# Fitting a nanobody to a coral dehydratase

## The chemical problem

Exposed β-strands offer a binder little to grip. Where their side chains mix charged, polar and hydrophobic groups, a partner must cover the surface while compensating polar atoms for the water it displaces. A nanobody (VHH) of 113 residues faced this problem on hydroxyacyl-thioester dehydratase type 2, mitochondrial-like isoform X1, from Scleractinia.

Target sequence: MASRTCAALSCPVWSTSPSITPLHMLFLRAWDLIALDGFMMAACFERILASRRSNFLLAARYFASNPSALFKVGNEVEVRRVVSMKDVQAFAHMSGDTNPIHYDDKFARKTRVGQIIVHGVILNGIISAIHGAKLPGPGCMILSQSLKYPAPLFPGEEVLTHVQVTGLRHSIMICQVTCTAVQRGKVVLSGETKLLVPQNLDE

Starting nanobody: QVQLQESGGGLVQPGGSLRLSCAASGTNFGDTTNGWYRQAPGKERELVASINPQGKPVYAESVEGRFTISRDNVKNTLYLQMNSLKPEDTAMYYCRDLRYFSWGQGTQVTVSS

Predicted starting complex, target first:
């Protein structure tokens, strides 16, 4: 049995779902690139096309295998929004997370915090939305995250979410993420996301 | 209320060095990511360098190897050491605490012969 992909092409090590489109280049996508030897070059498409079209297709292949070249360290997005009690209730219903600290005023008053708090993962949902809509944009996938929740967020507060690219390598983007409760000046989420950048391939 | 005061800019010849400082009051820099940004005339403001609460720095590619960000949590001061300055580094430089939206007045860096 032959291996399909290969070391020869330095393909992204992730499984790559190729939907995508940020600022694209001439590259074609690449997962299965098997250029090795012939067999799979048909799957990657006509190397022959690749002769002159080779330079186009190699450029397209290069950007498909390195889609993070469309971004720079320091690219960033900020979004403000209010997280309402309705948002908290909707998340509780959707997720099944009915921890009474998010829901029951009497219960919450007895806790260390003393009032209802927003589910921390709602903040991560805001981060996910920024990744999927803006940076790096549609078709990205979050591969891993490391998040801390240093202070609670209260329903009705305005949250500033800041996402900054701190690392780029081939199809991988690393971002620093921070959510701040604006009126209190408190960091309510801080951490790092690692993402697979969407590929911008012609069909 | 948070106040950030940038200083240390000036006119310098290509190849020269400057050290920018940002003193903060009303906030603790070590609690979040802080950064230096710059804006040249006619361009958008861009990140130059940032440093997270654990002290890990990140640099824009255009300045990596030439600039060094650091933070003194005792003095609550953020620094940018700029070496091997180029005309392309000419800009107004701002410090920022990522918890806040506002920008200070900045400090001008001009690199020209």
């Amino acid at each position: 049995m032959a291996s399909r992909t290969c070391a020869a092409l330095s393909c992204p090590v992730w499984s790559t779902s190729p939907s995508i489109t940020p600022l694209h280049m001439l590259f074609l996508r690449a997962w299965d690139l098997i250029a090795l030897d012939g067999f799979m070059m048909a799957a990657c498409f006509e190397r022959i096309l690749a002769s002159r079209r080779s330079n186009f297709l190699l450029a397209a292949r290069y950007f498909a295998s390195n889609p993070s070249a469309l971004f720079k360290v320091g690219n960033e997005v900020e979004v403000r929004r209010v997280v309402s009690m309705k948002d908290v209730q909707a998340f509780a219903h959707m997720s099944g997370d009915t921890n009474p600290i998010h829901y029951d005023d009497k219960f919450a008053r007895k806790t260390r915090v003393g009032q209802i708090i927003v589910h921390g993962v709602i903040l991560n949902g805001i981060i996910s939305a920024i990744h999927g809509a803006k940076l790096p944009g549609p078709g990205c996938m979050i591969l891993s995250q490391s998040l801390k929740y240093p202070a609670p967020l209260f329903p009705g507060e305005e949250v500033l979410t800041h996402v900054q690219v701190t690392g780029l390598r081939h199809s991988i983007m690393i971002c620093q993420v921070t959510c701040t409760a604006v009126q209190r000046g408190k960091v309510v989420l801080s951490g790092e996301t690692k993402l697979l950048v969407p590929q911008n391939l012609d069909e | 209320q948070v106040q950030l005061q940038e200083s240390g800019g000036g006119l310098v010849q290509p190849g020269g060095s400057l050290r920018l400082s940002c003193a903060a009051s009303g906030t603790n820099f070590g609690d979040t990511t802080n950064g230096w940004y710059r804006q040249a005339p006619g361009k958008e403001r861009e990140l130059v360098a940032s440093i997270n609460p654990q002290g890990k720095p990140v640099y824009a590619e255009s300045v990596e190897g030439r600039f060094t960000i650091s933070r003194d949590n005792v003095k609550n001061t953020l620094y940018l050491q700029m070496n091997s300055l180029k005309p392309e580094d000419t800009a107004m430089y701002y410090c920022r605490d990522l918890r806040y939206f506002s920008w200070g007045q900045g400090t001008q860096v001009t690199v020209s012969s």

All structures and outcomes were computed predictions, not laboratory measurements. Each mutation was made on, and compared with, the best design so far. Residues are numbered sequentially along each chain, without an antibody numbering scheme.

## Leucine 98 to aspartate

When leucine 98 in the binder's CDR3 loop was changed to aspartate, the predicted complex was weaker, and the mutation was discarded. Leucine had rested against target His162, whereas the variant could not be placed confidently. The cost of partly burying a carboxylate may have been responsible.

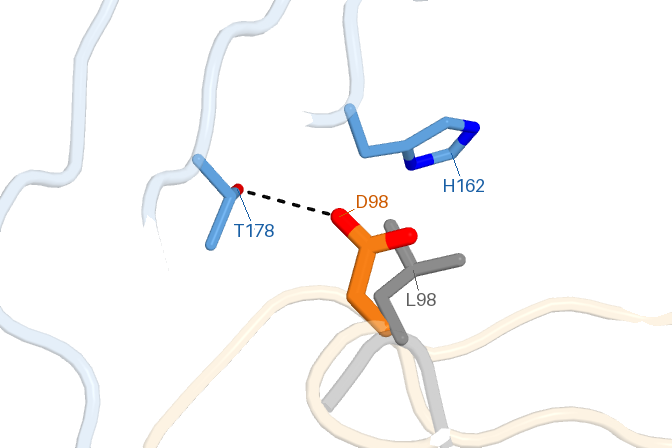
Leucine 98 (gray) to aspartate (orange), with target His162 and Thr178 in blue. Each close-up shows one of several predicted models, with close polar atoms joined by dashes; the text follows the consensus of the predictions, so the two can differ.

## Arginine 96 to glutamate

With arginine 96 changed to glutamate, the binder was expected to bind less strongly, so arginine stayed. This CDR3 residue had formed a salt bridge with target Glu78, and no reliable pose emerged after its replacement. Reversing the charge probably turned attraction into repulsion.

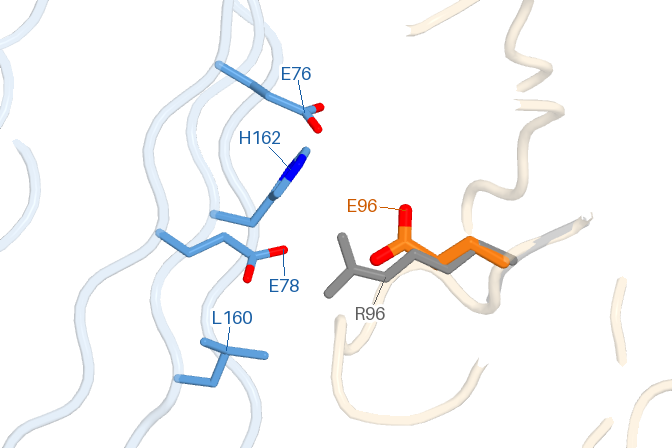
Arginine 96 to glutamate, overlaid on the earlier pose, with target Glu76, Glu78, Leu160 and His162.

## Leucine 98 to asparagine

In our computational screen, leucine 98 to asparagine was predicted to strengthen binding, and it was carried forward. Asparagine lay against target His162 just as leucine had, so the contacts did not explain the gain. Given the result with the similarly sized aspartate, the position seemed to welcome polarity provided that it came without a negative charge.

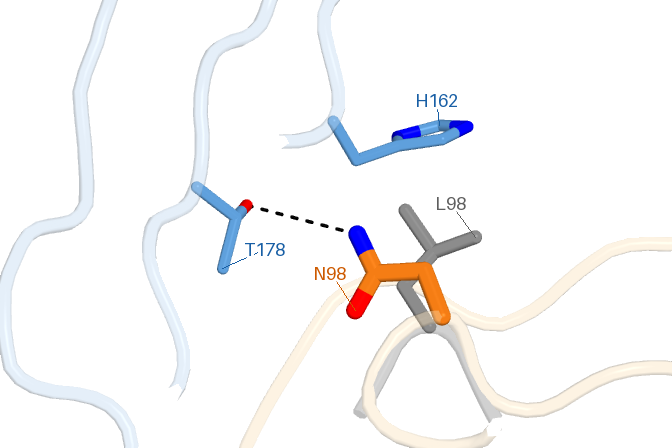
Leucine 98 to asparagine, with target His162 and Thr178.

## Arginine 99 to alanine

Against the target, arginine 99 to alanine made for a far worse predicted binder and was rejected. The CDR3 arginine had lain across target Thr180 and Val187, while the alanine variant's placement was uncertain. Arginine's long side chain provides packing surface as well as charge, and a methyl group presumably could not replace it.

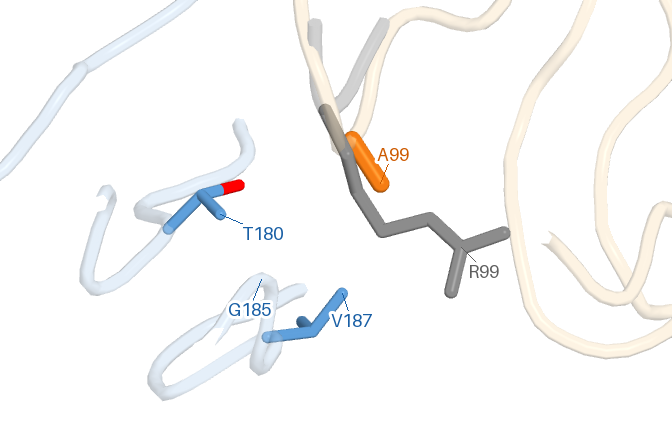
Arginine 99 to alanine, overlaid on the earlier pose, with target Thr180, Gly185 and Val187.

## Proline 53 to aspartate

When proline 53 to aspartate was introduced in CDR2, the modelled complex was tighter, and this became the best design so far. Proline had made no consistent contact, whereas aspartate formed a hydrogen bond with target Ser190. That bond plausibly supplied the gain, although removing proline may also have freed the loop's backbone.

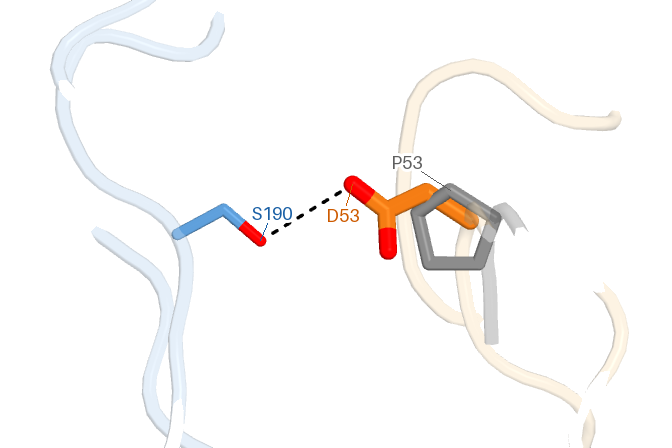
Proline 53 to aspartate, with the old binder overlaid on the new pose beside target Ser190.

## Phenylalanine 101 to leucine

With phenylalanine 101 changed to leucine in CDR3, the binder was expected to bind about as strongly, and the mutation was not adopted. The ring had contacted target Glu78, Arg80 and Leu160; leucine kept Glu78 and Leu160 but lost Arg80. Meanwhile, binder Arg96 gained a salt bridge with target Glu76, perhaps offsetting that loss.

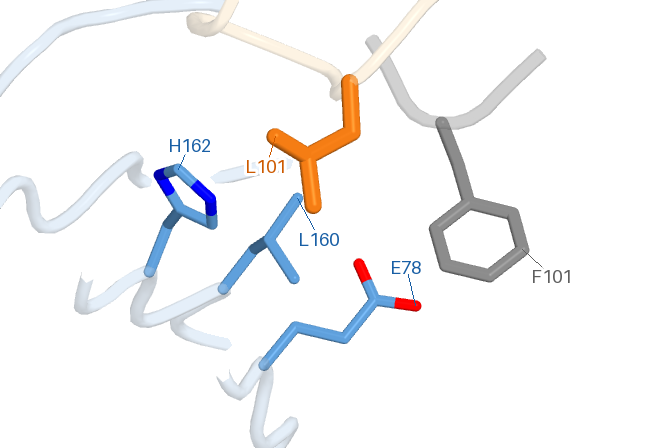
Phenylalanine 101 to leucine, with the old binder overlaid on the new pose beside target Glu78, Leu160 and His162.

## Valine 58 to threonine

Valine 58 to threonine, in CDR2, was predicted to strengthen binding and was retained. Both residues sat against target Thr166, and no new contact accounted for the improvement. Threonine keeps valine's branched shape while exchanging a methyl for a hydroxyl, which may have suited this polar neighbour better.

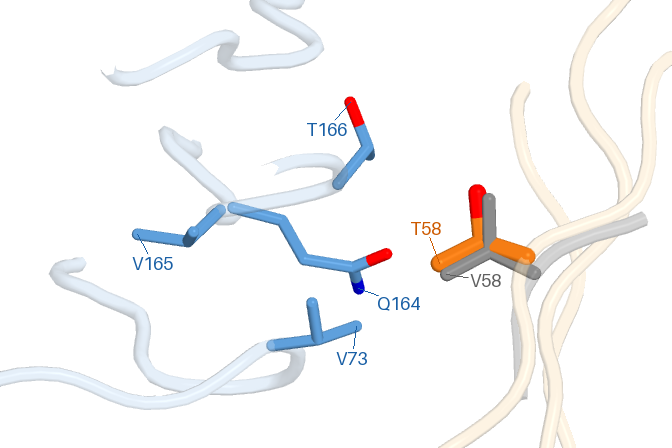
Valine 58 to threonine, with target Val73, Gln164, Val165 and Thr166.

## Phenylalanine 101 to leucine, with Thr58 present

On the design carrying Thr58, phenylalanine 101 to leucine made for a better predicted binder and was kept. Here the ring had only grazed target Arg80 and Leu160, whereas leucine settled against both. The same mutation had earlier made little difference, which suggested that Thr58 had subtly altered how the binder sat. The value of a mutation can thus depend on its background.

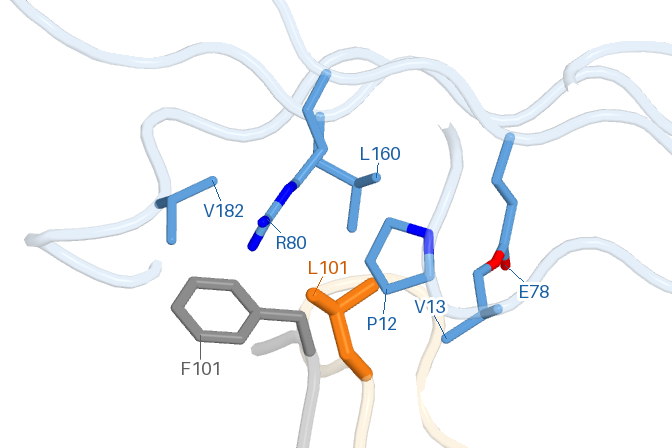
Phenylalanine 101 to leucine, with target residues including Glu78, Arg80, Leu160 and Val182.

## Glutamine 54 to aspartate

When glutamine 54 to aspartate was introduced in CDR2, predicted binding was essentially unchanged, and glutamine remained. A glancing contact with target Lys148 became a salt bridge. The attraction may have merely repaid the cost of stripping water from the charges, as often happens at protein surfaces.

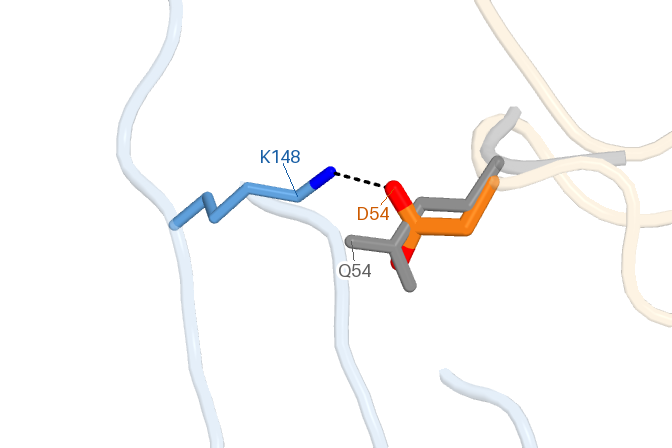
Glutamine 54 to aspartate, with target Lys148.

## Arginine 99 to lysine

With arginine 99 changed to lysine, the binder was expected to bind less strongly, and the mutation was dropped. Lysine still met target Thr180 but left Val187 for Gly185, hydrogen bonding to its backbone.

Elsewhere, binder Thr33, Tyr100 and Leu101 gained contacts with target Gln176, Gly185 and Glu78, respectively. However, binder Leu47 parted from target Gln164, binder Leu101 left target Arg80, and binder Asn98 lost a hydrogen bond it had by then formed with target His162. As neither alanine nor lysine could substitute, arginine's reach and flat guanidinium group probably mattered beyond its charge.

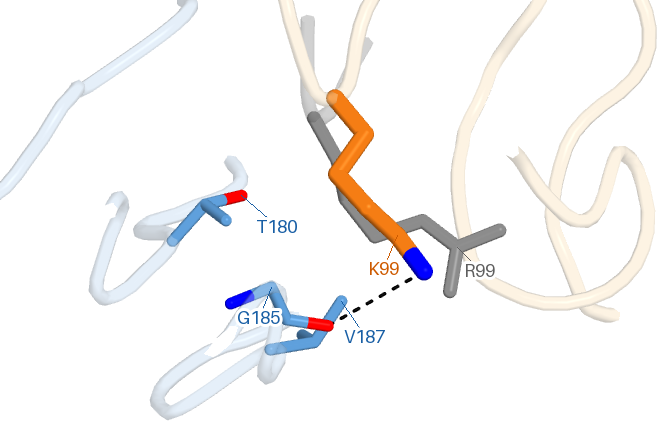
Arginine 99 to lysine, with target Thr180, Gly185 and Val187.

## Threonine 32 to tyrosine

In our screen, threonine 32 to tyrosine was predicted to weaken binding greatly and was set aside. This CDR1 threonine had only brushed target Thr178 and Val187, yet the variant had no dependable pose. A light contact need not imply spare room, and the ring may have been too bulky.

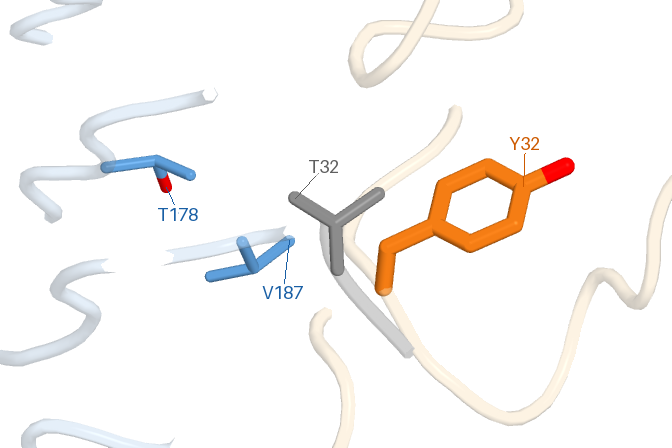
Threonine 32 to tyrosine, with target Thr178 and Val187.

## Tyrosine 100 to arginine

Tyrosine 100 to arginine, in CDR3, made for a much poorer predicted binder, so tyrosine stayed. A faint contact with target Gly185 gave way to a faint one with Leu160, and binder Asn98 gained a hydrogen bond to target Thr178. These changes did not explain so large a loss; tyrosine may have helped to shape the loop.

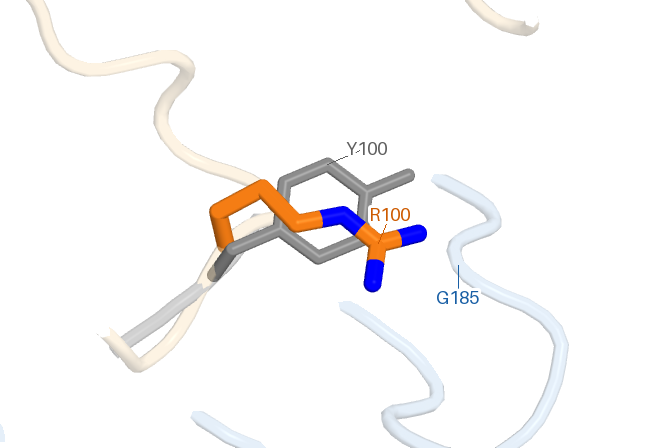
Tyrosine 100 to arginine, with target Gly185.

## Asparagine 52 to leucine

When asparagine 52 to leucine was introduced in CDR2, the modelled complex was far weaker, and the mutation was rejected. Leucine preserved the packing against target Gln176 but lost the hydrogen bond to it, while binder Tyr100 gained packing against target Gly185. Covering the glutamine's amide without offering a polar partner was the likely penalty.

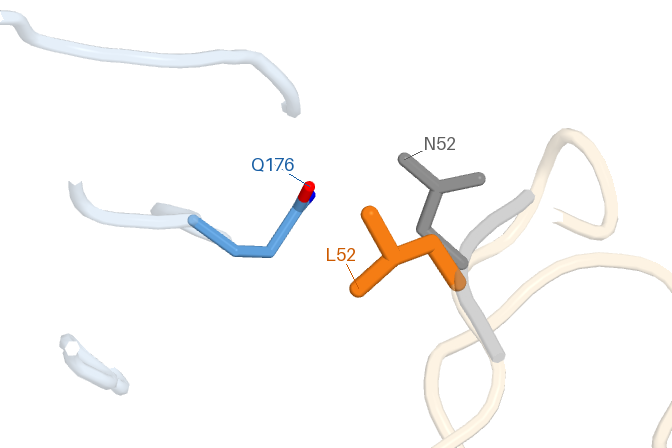
Asparagine 52 to leucine, with target Gln176.

## Arginine 96 to tyrosine

With arginine 96 changed to tyrosine, the binder was expected to bind far less strongly, and arginine was again retained. Tyrosine could not reproduce the salt bridge to target Glu78, and the complex could not be modelled with confidence. Both an acidic and a neutral replacement had now fared badly, suggesting a need for positive charge here.

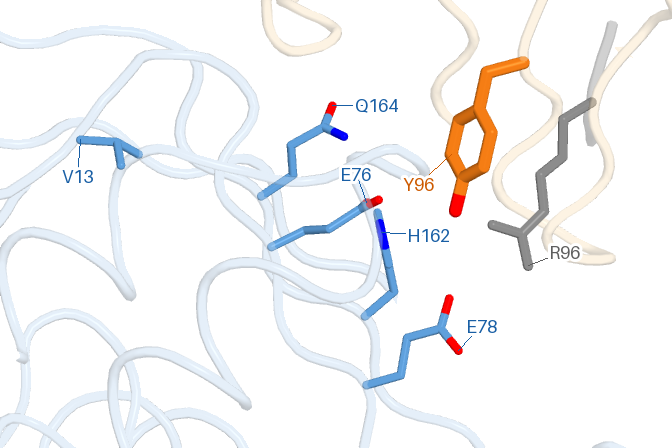
Arginine 96 to tyrosine, with target Val13, Glu76, Glu78, His162 and Gln164.

## Aspartate 53 to histidine

Aspartate 53 to histidine was predicted to weaken binding sharply and was discarded. By this stage, aspartate formed a salt bridge with target Lys148 as well as its hydrogen bond to Ser190. Histidine only skimmed target Gln176 and Ser190, and binder Asn52 lost its packing against Gln176. A compact carboxylate apparently served this spot as neither proline nor histidine could.

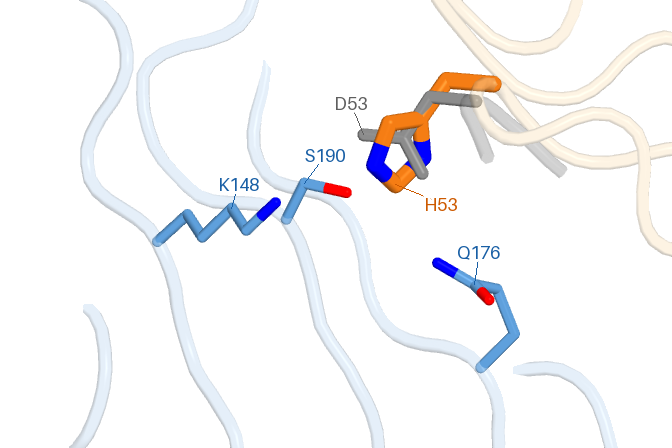
Aspartate 53 to histidine, with target Lys148, Gln176 and Ser190.

## The resulting design

The best design overall combined proline 53 to aspartate, valine 58 to threonine, leucine 98 to asparagine and phenylalanine 101 to leucine. It was predicted to be a far better binder than the starting nanobody, with a confidently modelled interface.

Final sequence: QVQLQESGGGLVQPGGSLRLSCAASGTNFGDTTNGWYRQAPGKERELVASINDQGKPTYAESVEGRFTISRDNVKNTLYLQMNSLKPEDTAMYYCRDNRYLSWGQGTQVTVSS

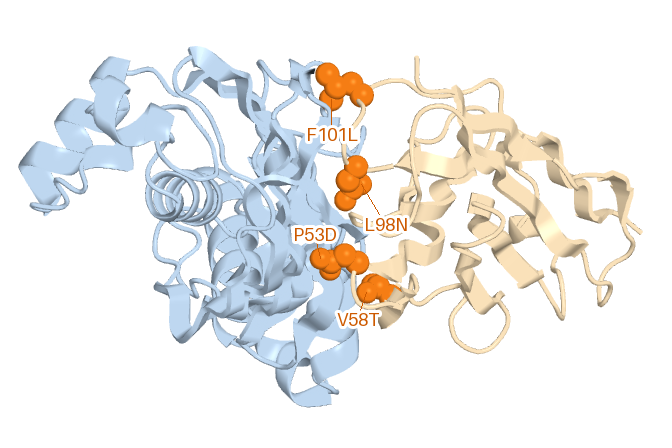
The final complex, with the target pale blue, the binder pale orange and the mutated side chains as orange spheres.

## What this target wants from a binder

The predictions favored an interface carried by CDR2 and CDR3, mainly against the target's strands. In CDR3, they favored positively charged Arg96 opposite target Glu78, neutral polar Asn98 at target His162, and the long Arg99 across target Thr180 and Val187. Once Thr58 was present, aliphatic Leu101 was preferred against target Arg80 and Leu160.

In CDR2, they favored compact polar residues: Asn52 for target Gln176, Asp53 for target Lys148 and Ser190, and Thr58 for target Thr166. Binder Ser50 and Lys56 paired with target Gln164 and Glu192, respectively. In the binder's framework, Tyr37 met target Glu76, Glu46 met target Lys72, and Leu47 met target Gly74 and Gln164. These supporting positions were never varied, so their preferences remained untested.

The predictions disfavored replacing Arg96 or Arg99, even with lysine at 99, and argued against an acid at binder position 98, a hydrophobic residue at 52, a ring at 32 or 53, and arginine at 100. An added salt bridge did not guarantee a predicted gain, and residues that scarcely touched the target were not necessarily free to change.